# An antibody Fv against a Dyadobacter sorting domain protein

The target was the secretion system C-terminal sorting domain-containing protein from Dyadobacter sp. 50-39.

Target sequence, possibly a single domain of the protein: MAVVGIEEQETAAPATDLFVSPNPNSGQFEVSFYLNKGEAAVLSVLDMRGNAHFRQTLSGEGIHRQKISLSNIPSGTYLVQIKRESGSTSTRTIILK

Starting Fv, with VH and VL each numbered sequentially: VH: EVQLVESGGGLIQPGGSLRLSCVVSGFTISSYAISWIRQAPGKGLEWVSVIKKDGNTAYADSVKGRFTISRDSSQNTLYLQMNSLRAEDTAVYYCARFAKYSAAWGQGTLVTVSS VL: DIQMTQSPSPLSASVGDRVTITCQASQDISDDLNWYQQKPGKAPKLLIHDADILAAGVPSRFSGSGSGTDFTFTISSLQPEDIATYYCQQSKGYPYTFGGGTKVEIK

Structure prediction before any mutation:
């Protein structure tokens, strides 16, 4: 519950390299993250009920910059999630206006 | 890079036989289930056969007893032996690898069964 | 065998239109449903896997939804390069069966 128990940088996936810009946004944004050699992942944009509004498989070593455009999506809090094939997950909260 | 390349198609008379080959690269053929899928001219996609990772095979009812799928791991090659060919076997034949997050297809090879 | 019923076929639309294609399975296939694009003379290309996950490199104007027996594929704004035939395919079990296809044409 408390943020203190979640020192994200201490217990989360290696480096908080998941970045979303702009945030807040109106449904158009870019997600940046890194994939290691031989790594595949699924990028998801989820609402707080867990419903996916975007999901895509990504592969290839290096920095990925994914432009996301969501139309007719309700304002609110959303999660951007990278779920790697290894099982590790990175998450960033974003605000859609 | 994953590639699949089919060959061995051609024109054959009803009752004849052909063997199709699919040479793969970028992966080891025995590490994945690999399928043959066909498409008659102007028609949809029809699954034909699979050889699974463990070597077990399955066939569409329309080809059972006439077609045999096999692989040669040393040559990274998939085969489809087609016997007792019929006019309705006329199609482009694709080999395809279906993986957890991807599907890779070859370009296809045309088999025409006609007198 | 799991039968896949796809509609409409064919479909005519204008550039910029929202295009929707549906696919119905004869039994519950969970989210084990893929969508392919095929252009004349070319092999099918995977667009969507597991009902709603875009394949690598696929533009976000393509999307999928559904689970169980009823599935939907959508192109949010049709582009000229999207002229193709689209197929659904279940991957729940062998034989992996396909829908009959939907040919998308520009008016």

Every structure and binding outcome described here was computationally predicted, and none was measured.

## VL CDR-L2 and the adjoining framework

The first mutant carried VL His49Met, at a framework histidine that hydrogen-bonded to target Thr57. Predicted binding was reduced relative to the starting design, which remained the current lead. The methionine could not be placed reliably against the target. Its thioether is a poor hydrogen-bonding partner, so losing the polar link to Thr57 was a plausible cause.

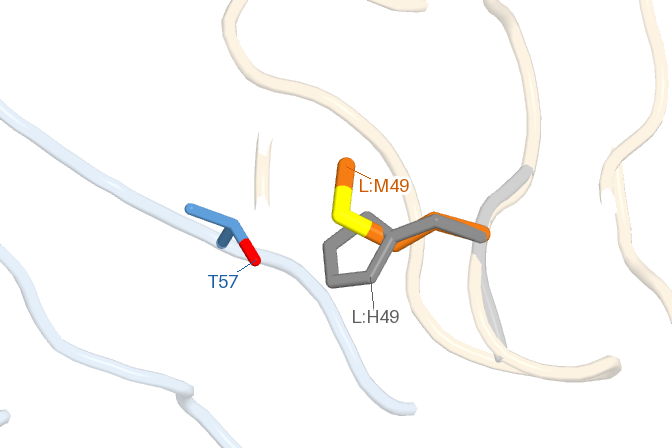
VL His49Met overlaid on the lead's pose beside target Thr57, with the old side chain in gray, the new one in orange and the target in blue. Throughout, dashed lines are the polar contacts of just the one model drawn; the text follows the consensus of the predictions, so the two can differ.

VL Ala55His and VL Ala56Leu were tried together in CDR-L2. The backbone of Ala55 hydrogen-bonded to target Gln56, and that of Ala56 paired with the backbone of target Thr57. The pair reduced predicted binding. No dependable pose emerged. Larger side chains may have hindered the close approach of the main chains, but neither swap could be blamed individually.

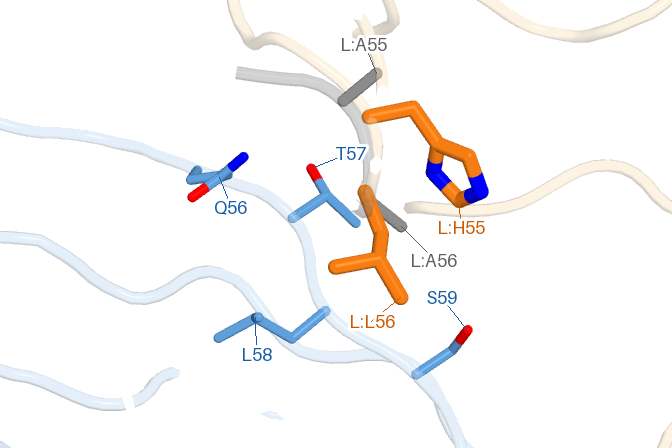
VL Ala55His and Ala56Leu with target Gln56, Thr57, Leu58 and Ser59.

VL Ala55Leu changed only the alanine whose backbone bonded to target Gln56. Predicted binding was essentially unchanged, and the swap was not kept. Leu55 lay against target Thr57 in a shifted pose. VH Tyr32 and Arg97 gained hydrogen bonds to the backbone of target Gly38, VH Tyr101 traded target Thr57 for Ala41, and VL Ile53 lost target Val42 and Gln56. These gains and losses may have roughly cancelled.

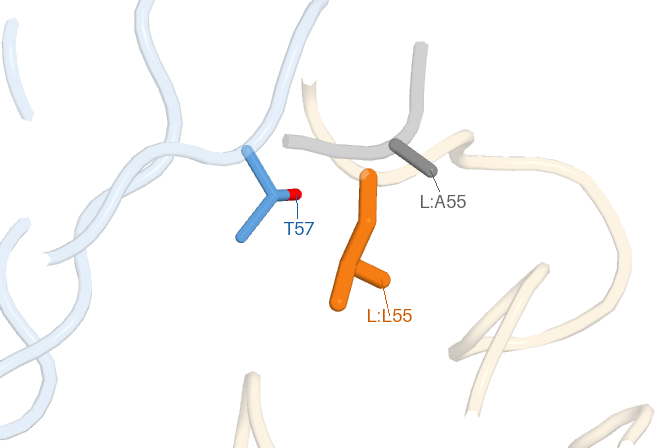
VL Ala55Leu beside target Thr57.

## VH CDR-H3 and VL CDR-L2 along the target strands

VH Tyr101Ile replaced the CDR-H3 tyrosine that rested against target Ala40, Val42, Thr57 and Glu85. This mutant had reduced predicted binding, and its contacts were too uncertain to read. Isoleucine is hydrophobic but short and branched, and it probably could not cover the patch spanned by the flat aromatic ring.

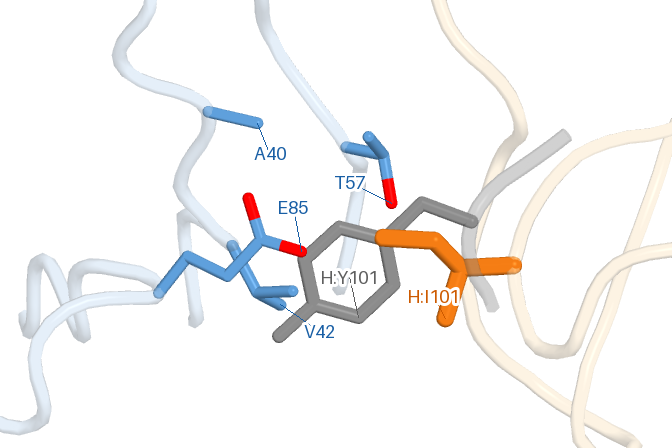
VH Tyr101Ile overlaid on the lead's pose, with target Ala40, Val42, Thr57 and Glu85.

In CDR-L2, VL Ile53Arg altered a residue that packed against target Val42, Arg55, Gln56 and Thr57. Predicted binding was greatly reduced. The model gave no trustworthy arrangement of the complex. The swap would have brought a positive charge close to target Arg55, where it could have repelled that residue and disturbed its salt bridge with VL Asp52.

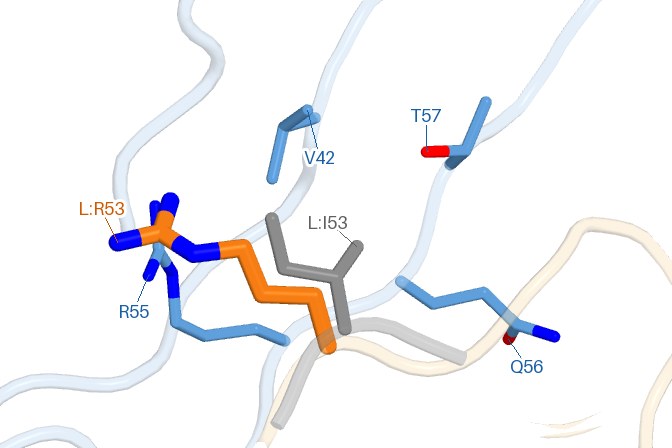
VL Ile53Arg overlaid on the lead's pose, with target Val42, Arg55, Gln56 and Thr57.

VL Ile53Lys put a slimmer cation in place of the same isoleucine, next to target Val42 and the Arg55 to Thr57 stretch. Again the reduction in predicted binding was large, and the pose was unresolved. The shared result suggested that positive charge, or the loss of compact nonpolar packing, mattered more than the particular shape of arginine.

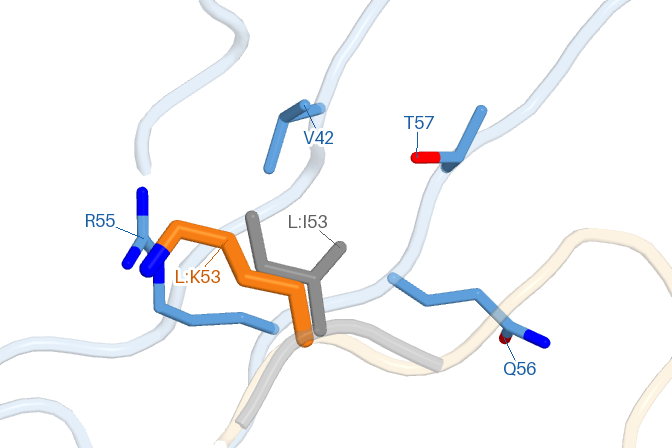
VL Ile53Lys overlaid on the lead's pose, with target Val42, Arg55, Gln56 and Thr57.

The next mutant combined VH Tyr101Gln with VL Ala56Tyr. The original tyrosine covered target Ala40, Val42, Thr57 and Glu85, while the alanine shared a main-chain hydrogen bond with Thr57. Together the swaps sharply reduced predicted binding. No new contacts could be assigned with confidence. Removing a ring from CDR-H3 and crowding CDR-L2 with another could both have contributed.

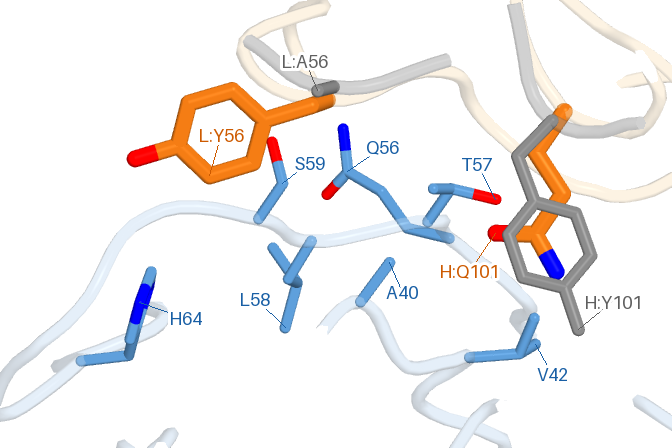
VH Tyr101Gln and VL Ala56Tyr overlaid on the lead's pose, with target residues including Ala40, Val42, Thr57, Ser59 and Glu85.

VL Ala55Arg returned to the alanine that bonded through its backbone to target Gln56. Predicted binding was reduced, and the docking of the Fv was uncertain. Because leucine had been tolerated here, added bulk alone seemed an incomplete explanation. The charge or longer reach of arginine may have suited this stretch, which included target Arg55, less well.

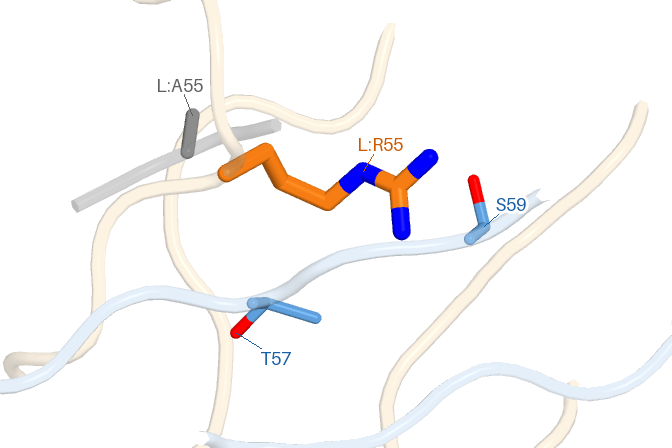
VL Ala55Arg with target Thr57 and Ser59.

With VH Tyr101Leu, another aliphatic residue replaced the ring lying on target Ala40, Val42, Thr57 and Glu85. The result was reduced predicted binding, leaving the starting design as the current lead. The leucine had no reliable placement. Since it branches differently from isoleucine yet also fell short, hydrophobicity alone appeared insufficient at this position.

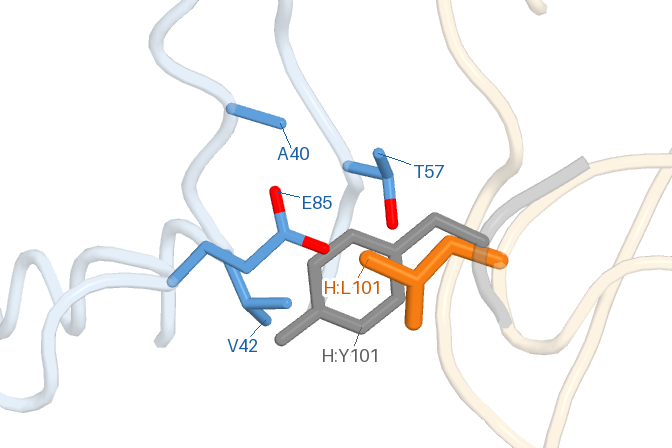
VH Tyr101Leu overlaid on the lead's pose, with target Ala40, Val42, Thr57 and Glu85.

VL Ala56Ser added a hydroxyl to the residue whose backbone paired with that of target Thr57. Predicted binding improved, and this mutant became the current lead. Ser56 packed against target Thr57 and Leu58 and hydrogen-bonded to Ser59. The Fv also moved: VH Val2 met target Gly38, VH Tyr101 gained target Ala41 and Lys83 while leaving Thr57, and VL Ile53 left target Gln56 and Thr57. A small polar group seemed to fit this strand, though the benefit may have come from the repositioning as much as from the new bond.

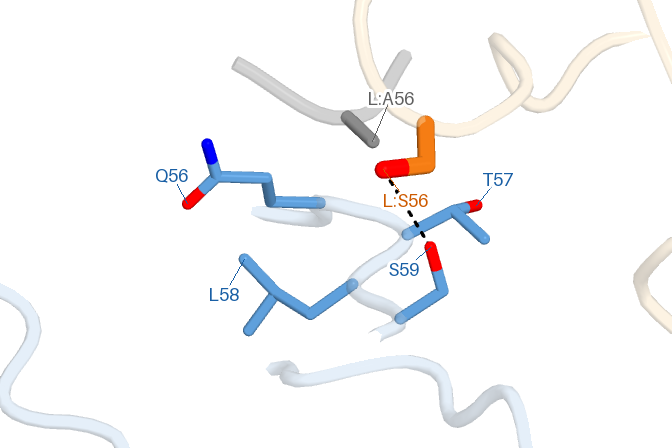
VL Ala56Ser with target Gln56, Thr57, Leu58 and Ser59.

VH Tyr101Gln was then made alone on the new lead. Here the tyrosine contacted target Ala40, Ala41, Val42, Lys83, Arg84 and Glu85, and its backbone hydrogen-bonded to Glu85. The swap reduced predicted binding and was dropped. In an altered pose, Gln101 packed only against target Thr57. VH Ser102 lost its bonds to target Glu85, and VH Val2 left target Gly38. VL Ile53 regained target Gln56 and Thr57, and VL Leu54 paired with the backbone of target Arg55. Taken with the aliphatic swaps, this suggested that the broad ring held CDR-H3 on its patch.

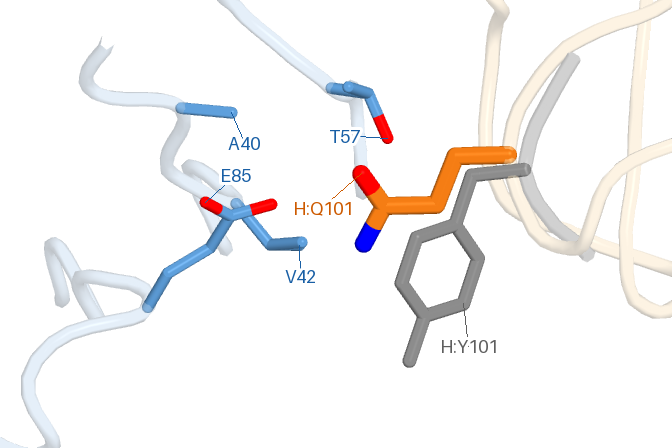
VH Tyr101Gln with the earlier binder overlaid on the new pose, beside target Ala40, Val42, Thr57 and Glu85.

## VH CDR-H1 and the other binding loops

VH Gly26Glu in CDR-H1 was paired with VH Phe98Leu in CDR-H3. The glycine only grazed target Lys37 and Gly38, and the phenylalanine had no consistent contact with the target. Predicted binding was improved, so both swaps entered the current lead. Glu26 packed against target Lys37 and formed a salt bridge with it, Leu98 made no lasting contact, and VH Val2 lost target Gly38. The charge pair offered a possible explanation, but an indirect effect of Leu98 on CDR-H3 could not be separated from it.

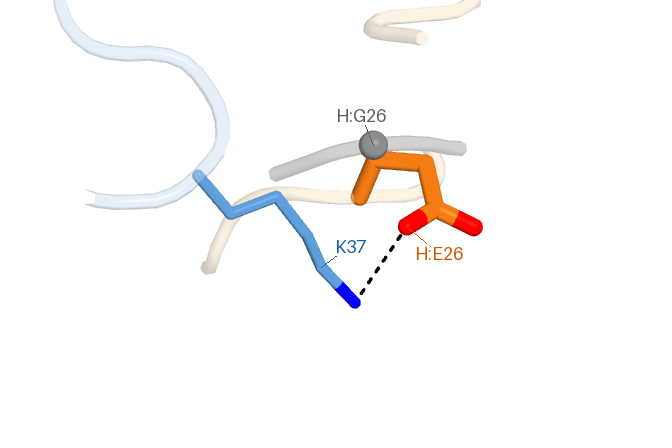
VH Gly26Glu beside target Lys37.

VL Ile53Leu moved the branch point of a side chain that by now packed only against target Arg55. This improved predicted binding and was carried forward. Leu53 also lay against Arg55, while VL His49 gained packing with target Thr57 and VL Ser56 lost it. Unlike arginine and lysine, leucine kept the site nonpolar. Its shape may have fitted the aliphatic stem of Arg55 better, although the contacts did not clearly explain the gain.

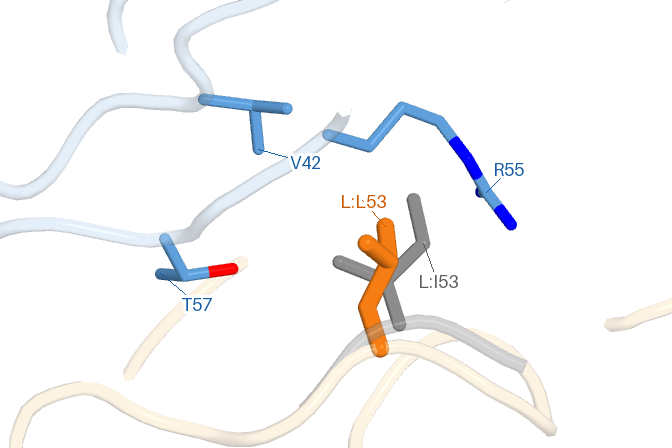
VL Ile53Leu with target Val42, Arg55 and Thr57.

VH Glu26Gly removed the glutamate that packed and formed a salt bridge with target Lys37, leaving VH Leu98 in place. Predicted binding was about unchanged, and the current lead kept Glu26. The glycine made only glancing contact with Lys37. The salt bridge therefore seemed to add little, as is common for charge pairs exposed to water. That raised the possibility that Phe98Leu had supplied the earlier gain, although it was never tried alone.

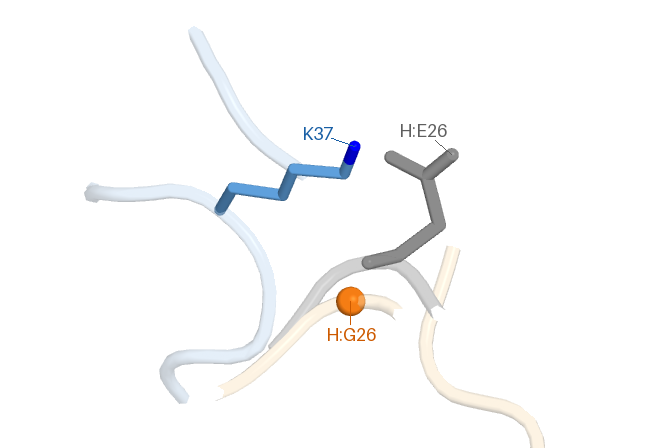
VH Glu26Gly beside target Lys37.

VH Glu26Gly was next combined with VL Ser56Ala. The glutamate paired with target Lys37, while the serine touched target Leu58 and hydrogen-bonded to both the backbone and side chain of Ser59. Predicted binding stayed much the same, and the lead was retained. Gly26 brushed target Lys37 and Gly38, and Ala56 kept the Leu58 contact without the bonds to Ser59. Although serine had helped earlier, its hydroxyl appeared dispensable here, perhaps because the later swaps supported the pose.

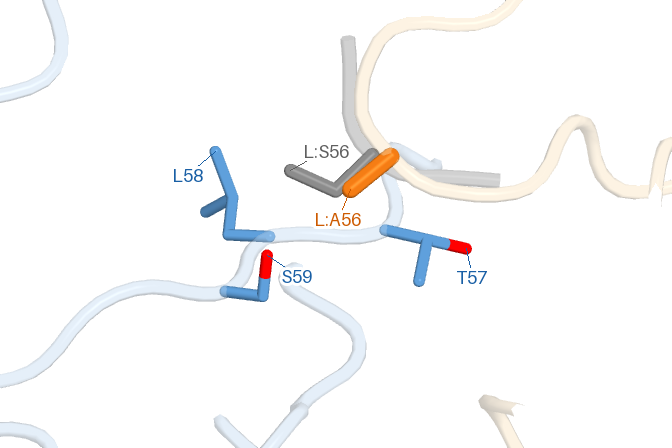
VL Ser56Ala with target Thr57, Leu58 and Ser59.

Another mutant joined VH Glu26Gly, at the partner of target Lys37, with VH Ala58Leu, at a CDR-H2 alanine lacking any stable target contact. These swaps left predicted binding effectively unchanged, and neither was adopted. Gly26 lightly touched target Lys37 and Gly38, and VH Leu58 did not engage the target. The extra hydrophobic bulk apparently had no target surface to cover.

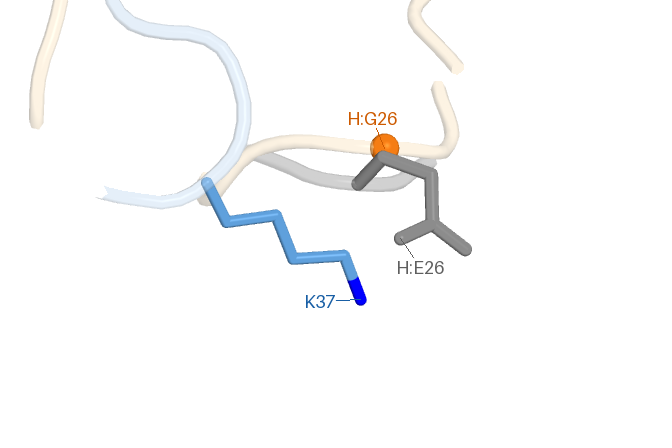
VH Glu26Gly, from the mutant also carrying VH Ala58Leu, beside target Lys37.

## The whole interface

The best design carried VH Gly26Glu, VH Phe98Leu, VL Ile53Leu and VL Ala56Ser. Its predicted binding was greatly improved over the start, and its interface was modelled with moderate confidence.

Final Fv: VH: EVQLVESGGGLIQPGGSLRLSCVVSEFTISSYAISWIRQAPGKGLEWVSVIKKDGNTAYADSVKGRFTISRDSSQNTLYLQMNSLRAEDTAVYYCARLAKYSAAWGQGTLVTVSS VL: DIQMTQSPSPLSASVGDRVTITCQASQDISDDLNWYQQKPGKAPKLLIHDADLLASGVPSRFSGSGSGTDFTFTISSLQPEDIATYYCQQSKGYPYTFGGGTKVEIK

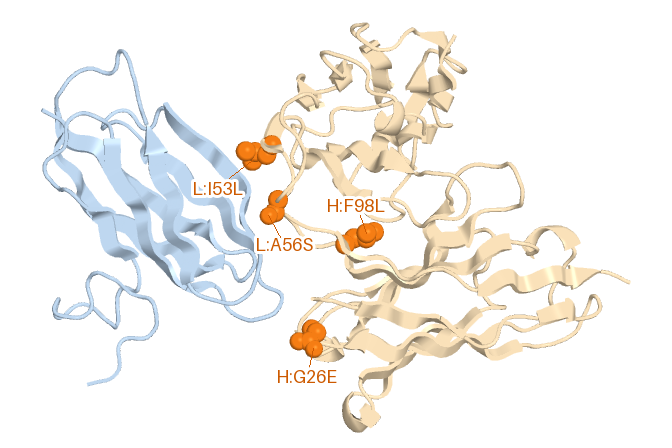
The final complex, with the target in pale blue, the binder in pale orange and side chains that differ from the start as orange spheres.

The predictions favored tyrosine at VH 101, spread across target Ala40, Ala41, Val42, Arg84 and Glu85, with its backbone and VH Ser102 hydrogen-bonding to Glu85. VH Tyr32 and Arg97 bonded to the backbone of target Gly38, though they and Ser102 were never varied. Glutamate at VH 26 complemented target Lys37 but appeared optional, and leucine at VH 98 accompanied a gain without steady target contact.

Along target Arg55 to Ser59, the predictions favored a hydrogen-bonding histidine at VL 49 facing Thr57, and a nonpolar residue at VL 53 against Arg55, with leucine the best of those tried. VL 56 suited a small side chain: serine reached target Ser59, although alanine did about as well in the later background. The unvaried VL Asp52 and Leu54 supplied a salt bridge to target Arg55 and a backbone hydrogen bond to target Thr57, respectively.

Among single swaps, the predictions most strongly disfavored a positive charge at VL 53. They also argued against arginine at VL 55, methionine at VL 49, and isoleucine, leucine or glutamine at VH 101. Bulky residues at VL 56 looked unfavorable too, but were tried only alongside other swaps.